The target is a DUF5076 domain-containing protein from Geodermatophilaceae, or possibly one domain of it.

Target sequence: MASGEYKIKLSRDVGLVLFEWLVQHHEEDWAGVPFTHPGELGALALLTGALEKTMVESFDPRYNELLSAARDRLAPEIEPGQE

Starting antibody Fv, with the heavy chain (HC) and light chain (LC) each numbered sequentially: VH: QVQLVQSGAEVKKPGASVKVSCKVSGYDFTKYSTHWVRQAPGKGLEWMGGFLLFNPAVIYAQKFQGRVTMTEDTSTDTAYMELSSLRSEDTAVYYCATVGKRKRSRGHFDPWGRGTLVTVSS VL: QSALTQPPSASGSPGQSVTISCTGTSSDIGNNNYISWYQQHPGKAPKLMIYEVSKRASGVPDRFSGSKSGNTASLTVSGLQAEDEADYYCSSSTRFGYNAVFGTGTKVTVL

Predicted structure:
């Protein structure tokens, strides 16, 4: 079986915005997500847990403020559907 | 319905350890994270720690780090809290409580076990 | 160790309203919406009444309401009934329930 690891550097903004998106889908039992294989859900679940444990924001009472600021900083460069 | 069934009352001497159990029934144990909260007689509630929602790790309140261990046995759906080096001020009712993984179950504890009285006296 | 400050007691006659305050820091209350209220009858475990400042838990009647202004959260019990006589604790936690801080508790008496 495979045993290597990849190391990826994410800015705190990218990590936080991605983490919240993963959490929200987890909260909805991934309803409406077009998985093609159940391994994808497994990968997303493991990624969510890794981000949770790694990110200090997970344990910060100001989570929503930090998230809102991170979203605003990223949004001007990659807003989906804005044309 | 989720129910949390806790082990019975215990009497301990200072310096001993206690291990309280909390069996989860009526629900999938993997959909909730177990936390522990204590209440000294006539006093308020104090959070001790619990399992992370999306990672199998445990976070402890700073006050208890080094003295508390929280574990779980998924084969019996039972969570455990062990507190060592007991002092008289550790006399309290110890509650297990859950934080759910669904959006309306986070940031708060629901449901709670009925509590386990631990009395520490010489 | 920080606790959220509540009045030690409050009282009202049946049918009246009682409001309980819960005061903390900007981190615990002002800038934090993970504020909950628990009811505890003598000898019983706490029961969740309100979460996320103002949302009622399942089965909790709408005479229980929550709000927040500045660094103070409030629980209001309107139409006071005998079974509302209990201790009430506020709580401030993180989005995921970690690092919860509880209030000092308020004993509500129905006269």
């Amino acid at each position: 079986m495979a045993s290597g690891e990849y190391k990826i550097k994410l800015s705190r903004d990218v990590g936080l915005v991605l983490f919240e998106w993963l959490v929200q889908h987890h909260e909805e039992d991934w309803a409406g997500v077009p998985f093609t294989h159940p391994g994808e859900l497994g990968a997303l679940a493991l990624l969510t847990g890794a981000l949770e444990k790694t990110m200090v924001e997970s344990f910060d009472p100001r989570y929503n403020e930090l998230l809102s600021a991170a979203r605003d900083r990223l949004a001007p460069e990659i807003e989906p559907g804005q044309e | 319905q989720v129910q949390l069934v806790q082990s019975g009352a215990e009497v301990k001497k200072p310096g001993a350890s206690v291990k309280v159990s909390c069996k989860v029934s009526g629900y999938d144990f993997t959909k909730y994270s177990t936390h522990w909260v204590r209440q000294a007689p006539g006093k308020g509630l104090e959070w001790m720690g619990g399992f992370l929602l999306f990672n199998p790790a445990v976070i402890y309140a700073q006050k208890f780090q080094g003295r508390v261990t929280m574990t779980e046995d998924t084969s019996t759906d039972t969570a455990y809290m062990e507190l060592s080096s007991l002092r008289s001020e550790d006399t309290a009712v110890y509650y297990c409580a859950t934080v759910g993984k669904r959006k309306r179950s986070r940031g708060h504890f629901d449901p709670w076990g009925r509590g386990t009285l631990v009395t520490v006296s010489s | 160790q920080s606790a959220l400050t509540q009045p030690p007691s409050a009282s009202g006659s049946p049918g009246q309203s009682v409001t309980i305050s819960c005061t903390g820091t900007s981190s615990d209350i002002g800038n934090n919406n993970y504020i909950s209220w628990y009811q505890q009858h003598p000898g019983k475990a706490p029961k969740l009444m309100i979460y996320e400042v103002s949302k009622r838990a399942s089965g909790v009647p709408d005479r229980f309401s929550g709000s927040k202004s500045g660094n103070t959260a409030s629980l209001t019990v309107s139409g006071l009934q005998a079974e509302d006589e209990a201790d009430y604790y506020c709580s401030s936690s993180t989005r995921f329930g970690y690092n919860a801080v509880f209030g000092t508790g308020t004993k509500v008496t129905v006269l």

All structures here are computed, and every verdict on binding is a prediction from a modeled interface score, not a measurement.

## Step 1: LC N31→K

LC N31, in CDR-L1, only grazes target P61 and E65. With lysine in its place, the design ranks better and becomes the running best. LC K31 lies against target R62 and E65 and forms a salt bridge with E65, while LC Y34 picks up a contact with target Y63. The longer, positively charged side chain probably helps by reaching a surface that asparagine hardly meets.

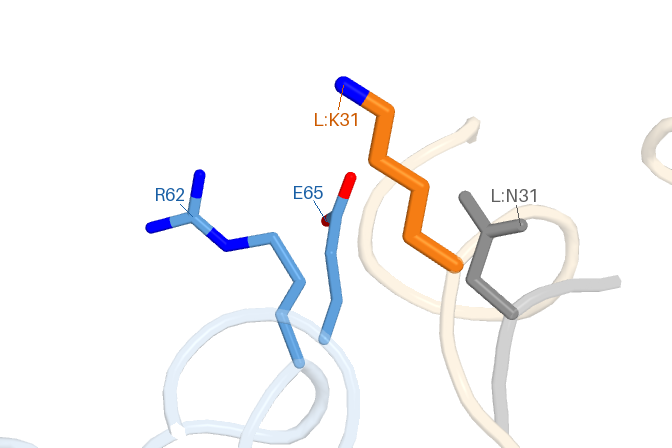
LC N31→K beside target R62 and E65, with the old side chain in gray, the new one in orange and target residues in blue. These views use one predicted model apiece and draw its polar contacts as dashes; the text counts only contacts that most of the models share.

## Step 2: HC L53→W / HC A57→V / LC N33→K

In CDR-H2, HC L53 makes a backbone hydrogen bond to target E52, and HC A57 rests on target K53. LC N33 brushes target N64. Predicted binding is far weaker, and the swaps are dropped. The model cannot place this variant with confidence, so there are no new contacts to read and no way to single out a cause.

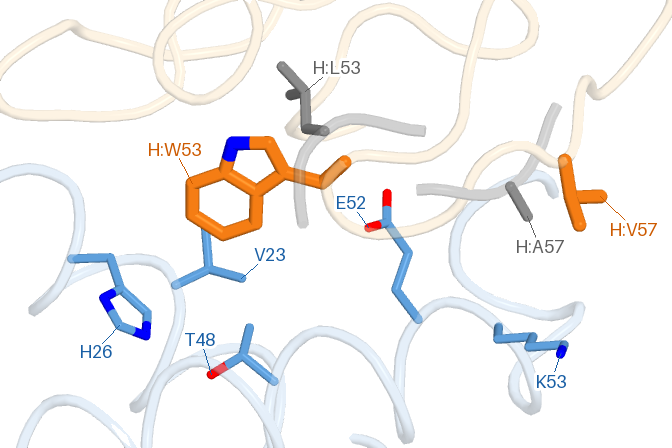
HC L53→W / HC A57→V with target V23, H26, T48, E52 and K53.

## Step 3: HC L52→G / LC D28→P / LC Y98→R

HC L52 sits against target E52, K53 and F59, and LC D28 is just within reach of target P61. LC Y98, in CDR-L3, contacts target E52 and F59 and hydrogen-bonds to E52. The variant is far inferior by the score, and the running best stands. No reliable binding arrangement emerges. Altering two side chains that share the same target patch may be costly, but the proline could also distort CDR-L1.

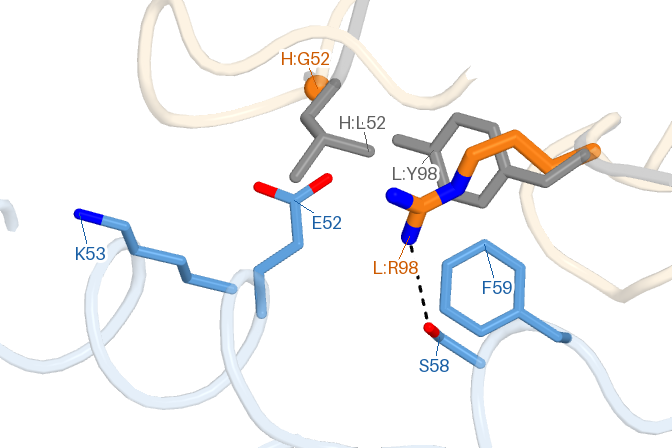
LC Y98→R / HC L52→G with target E52, K53, S58 and F59.

## Step 4: HC N55→A

HC N55 touches target G49 and K53, hydrogen-bonds to the backbone of G49 and makes a backbone hydrogen bond to target E52. The alanine variant ranks about the same and is not adopted. HC A55 keeps the G49 contact and the backbone bond to E52. The bond to G49 disappears, and both HC A55 and HC A57 are off target K53. The asparagine amide therefore seems to add little overall, and the loop's main chain may matter more.

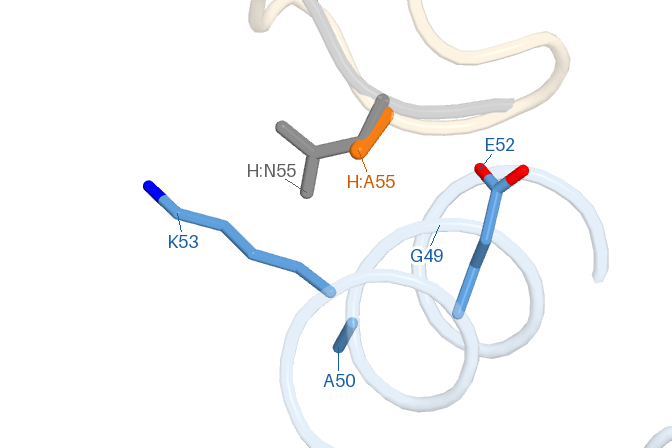
HC N55→A with target G49, A50, E52 and K53.

## Step 5: HC L52→G

This swap, on its own, removes the leucine side chain that meets target E52, K53 and F59. The design ranks far worse and is set aside. Its placement on the target is uncertain. Glycine gives up nonpolar packing and adds backbone freedom, either of which could unsettle CDR-H2. This swap alone could account for the drop in step 3.

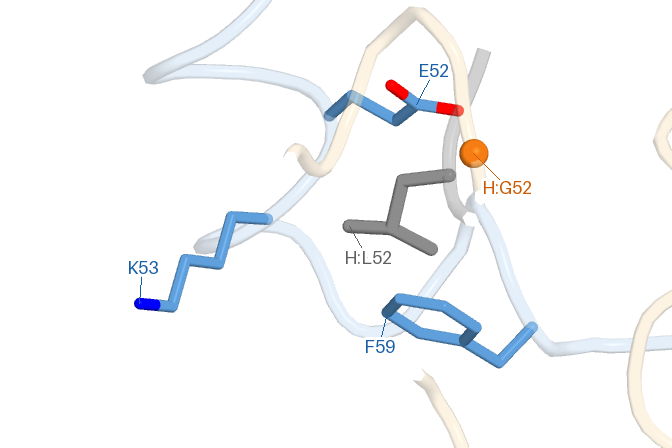
HC L52→G, laid onto the earlier design's pose, with target E52, K53 and F59.

## Step 6: HC G100→S / LC N33→K

HC G100, in CDR-H3, has no consistent contact with the target, and LC N33 only skims target N64. Predicted binding is stronger, so both swaps enter the running best.

LC K33 now leans on target N64, while HC S100 stays clear of the target. LC Y34 loses its hydrogen bond and packing with N64, and LC K31 loses its salt bridge to target E65. These contacts do not readily explain the gain. Serine might steady CDR-H3, or lysine might suit the acidic target, but their effects cannot be separated.

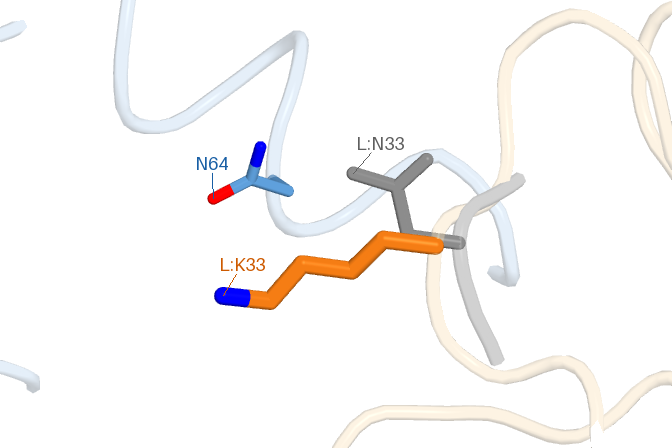
LC N33→K beside target N64.

## Step 7: HC R106→G

HC R106 is a CDR-H3 residue with no lasting hold on the target. The score is essentially unchanged, and the running best keeps its arginine. HC G106 does not engage the target either, which suggests that neither bulk nor charge matters much here.

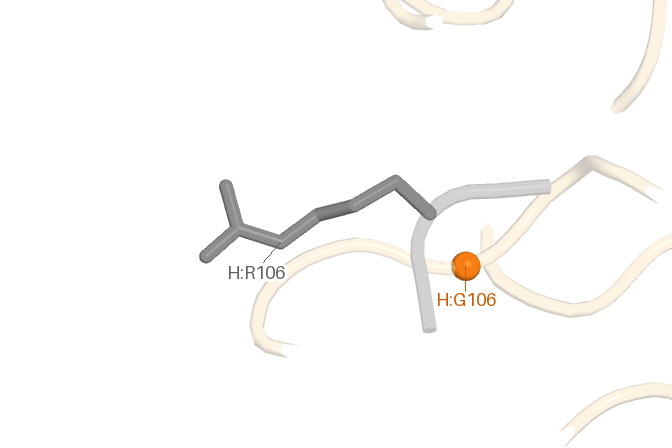
HC R106→G, with no target residue near enough to be drawn.

## Step 8: HC A57→V

The methyl group of HC A57 lies against target K53. Valine is inferior by the score and is not kept. HC V57 touches the same lysine and finds no new partner. Its branched side chain may fit this loop less comfortably, though the contacts show no clear cause.

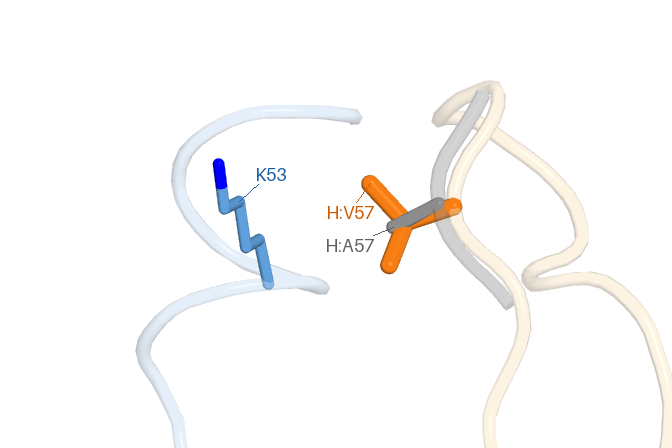
HC A57→V beside target K53.

## Step 9: HC L52→G / HC N55→R

HC L52 contacts target E52, K53 and F59, while HC N55 touches target G49 and K53 and hydrogen-bonds to G49 and E52. The pair ranks far worse, leaving the running best as it is. The model settles on no dependable complex. Since HC L52→G does this by itself, the result says little about arginine at HC 55, except that it offers no rescue.

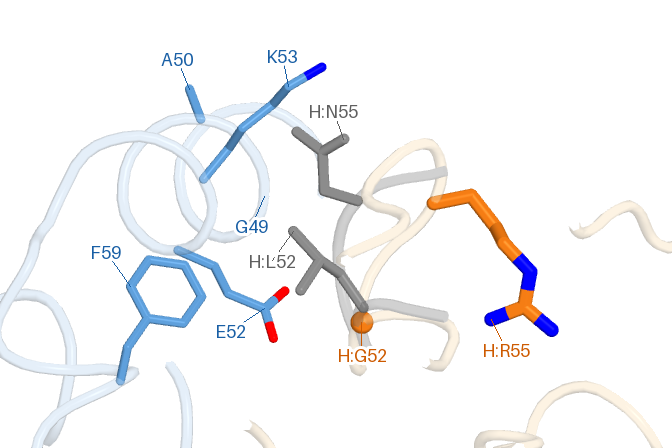
HC N55→R / HC L52→G with target G49, A50, E52, K53 and F59.

## Step 10: LC D28→N / LC F96→I

LC D28 is at the fringe of target P61, and the ring of LC F96 rests on target F19 and V23. Predicted binding becomes far weaker, and neither swap is carried forward. The modeled pose is too uncertain to yield contacts. Isoleucine is the likelier cause, since it is shorter and branched and may not cover this hydrophobic patch as a flat ring does. The accompanying swap leaves that unproven.

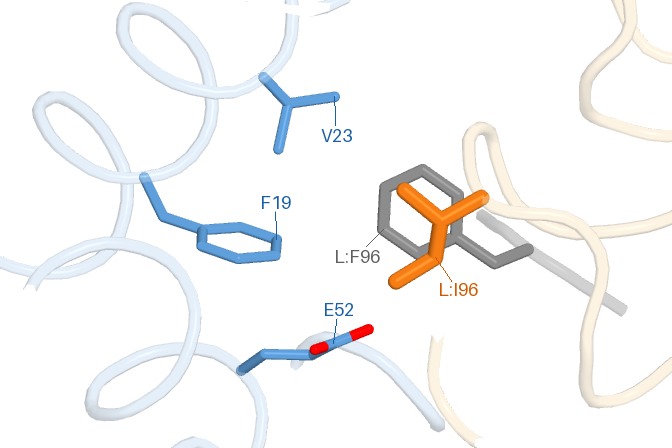
LC F96→I with target F19, V23 and E52.

## Step 11: LC K33→Y / LC F96→W

LC K33 contacts target N64, and LC F96 covers target F19 and V23. This variant ranks worse, so both residues stay.

LC Y33 still meets N64, and LC W96 keeps F19 and V23 while adding target Y63. LC Y34 regains its hydrogen bond to N64 but leaves Y63, and LC K31 leaves target R62. The larger rings may displace their neighbors, although neither can be blamed individually. Together with step 10, this hints that phenylalanine is a good size for LC 96.

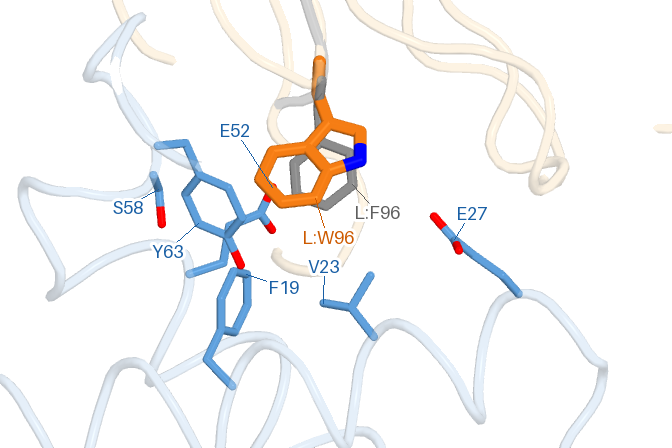
LC F96→W with target F19, V23, E27, E52, S58 and Y63.

## Step 12: LC Y98→K

LC Y98 lies against target E52 and F59 and hydrogen-bonds to E52. By the score, lysine is inferior, and tyrosine remains.

LC K98 forms a salt bridge with E52, hydrogen-bonds to target S58 and still touches F59, while LC Y34 loses target Y63. The new polar bonds probably fail to repay the loss of the ring and the cost of stripping water from a charge. Arginine here in step 3 is consistent with this, though other swaps cloud that result.

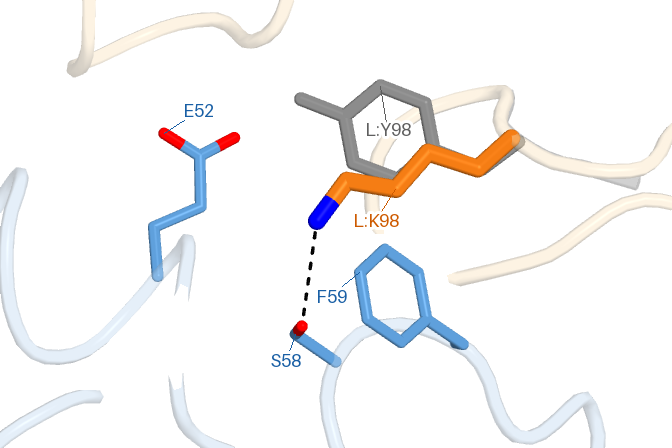
LC Y98→K with target E52, S58 and F59.

## Step 13: HC N55→G / HC K101→R / LC K31→N

HC N55 hydrogen-bonds to target G49 and E52 and touches target K53. HC K101 makes only glancing contact with target E27, and LC K31 lies along target R62 and E65. The combination ranks far worse and is discarded. No trustworthy pose is found. Restoring LC N31 undoes the swap that helped in step 1, and glycine may loosen CDR-H2 where alanine did not, but no swap is isolated.

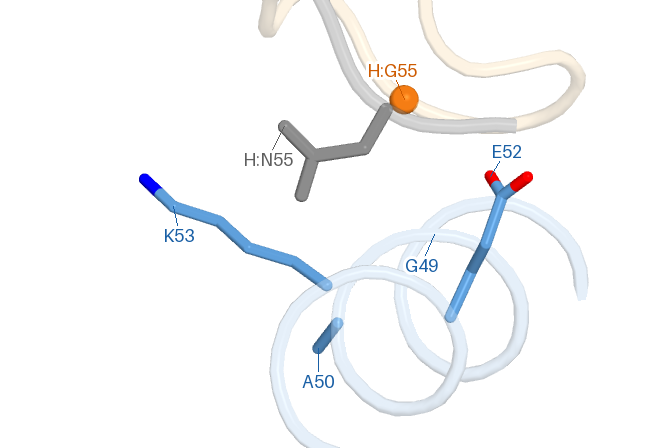
HC N55→G with target G49, A50, E52 and K53.

## Step 14: HC N55→R / LC K31→N / LC N32→S

HC N55 sits by target G49, E52 and K53. LC K31 contacts target R62 and E65, and LC N32 contacts target P61. Predicted binding is far weaker, and the running best is retained. The model is again unsure where the antibody sits. Arginine could crowd G49 or repel K53, and the two shorter LC side chains could weaken the hold on target residues 61–65. Any of these might contribute.

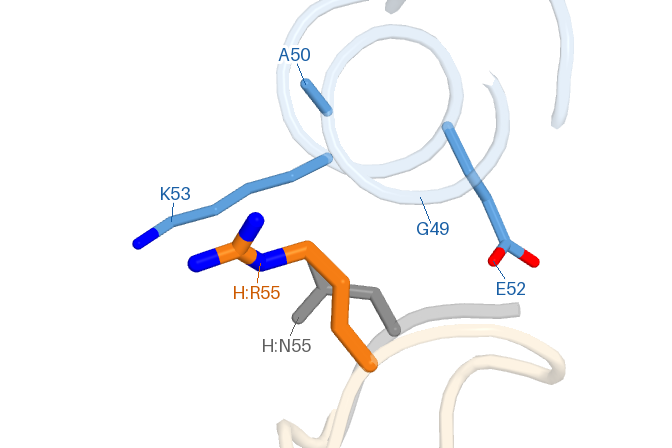
HC N55→R with target G49, A50, E52 and K53.

## Step 15: HC L53→W / HC A57→V / LC D28→F

HC L53 offers only its backbone hydrogen bond to target E52. HC A57 touches target K53, and LC D28 scarcely reaches target P61. The variant is superior by the score and becomes the running best.

HC W53 keeps the backbone bond and extends onto target V23 and E27. LC F28 settles against P61, and HC V57 no longer touches the target steadily. HC N55 adds a hydrogen bond to E52, and LC F96 reaches target S58. Meanwhile, HC L52 loses K53, and LC Y98 loses its bond to E52.

The two new rings plausibly supply the gain by covering more surface, since valine alone ranked worse in step 8. Yet both HC swaps were also in step 2, which lacked only HC S100 and LC F28. Their effect appears to depend on the surrounding sequence.

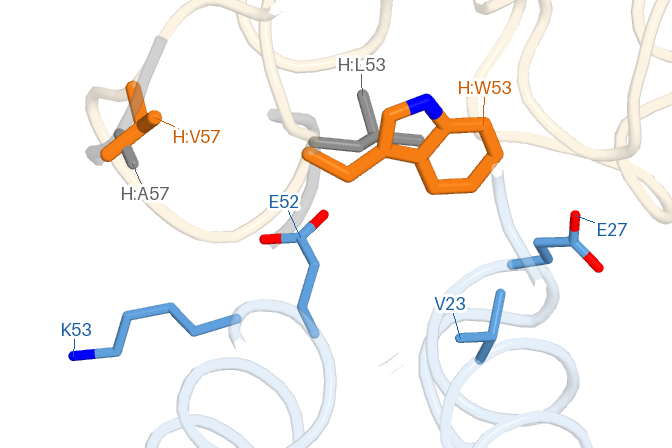
HC L53→W / HC A57→V with target V23, E27, E52 and K53.

## Final design

The best design overall comes from step 15 and ranks far better than the start, with a confidently predicted interface. It carries HC L53→W / HC A57→V / HC G100→S / LC D28→F / LC N31→K / LC N33→K.

Final sequence: VH: QVQLVQSGAEVKKPGASVKVSCKVSGYDFTKYSTHWVRQAPGKGLEWMGGFLWFNPVVIYAQKFQGRVTMTEDTSTDTAYMELSSLRSEDTAVYYCATVSKRKRSRGHFDPWGRGTLVTVSS VL: QSALTQPPSASGSPGQSVTISCTGTSSFIGKNKYISWYQQHPGKAPKLMIYEVSKRASGVPDRFSGSKSGNTASLTVSGLQAEDEADYYCSSSTRFGYNAVFGTGTKVTVL

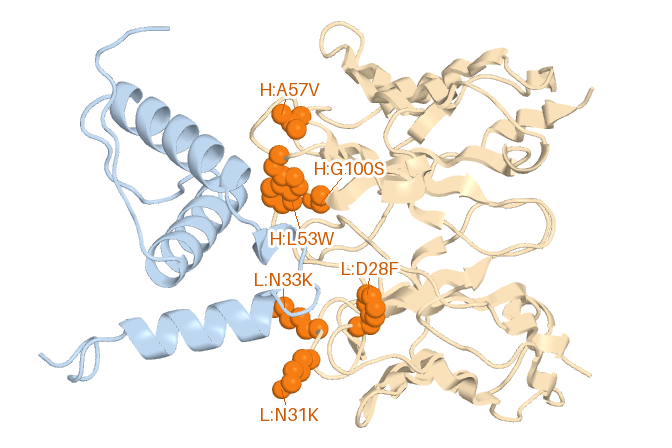
The whole final complex, with the target in pale blue, the binder in pale orange and side chains that differ from the start as orange spheres.

## What this target wants

The predictions favor nonpolar and aromatic side chains at the core. Leucine at HC 52 has the clearest support. HC W53 and HC F54 cover target V23 and its neighbors, LC F96 covers target F19 and V23, and LC Y98 and HC I59 meet target F59. The CDR-H2 backbone hydrogen-bonds to target E52, and alanine serves about as well as asparagine at HC 55.

Around target residues 61–65, the predictions favor lysine at LC 31, with LC F28 and LC K33 supported only in combination. LC R95 pairs with target E20 and E27, and HC R102 with target D29, though neither arginine is varied.

The swaps to avoid are glycine at HC 52, lysine at LC 98 and valine at HC 57 on its own. Resizing LC F96, or placing glycine or arginine at HC 55, also looks risky, but only from combined swaps. An added salt bridge does not guarantee stronger predicted binding when it costs an aromatic ring.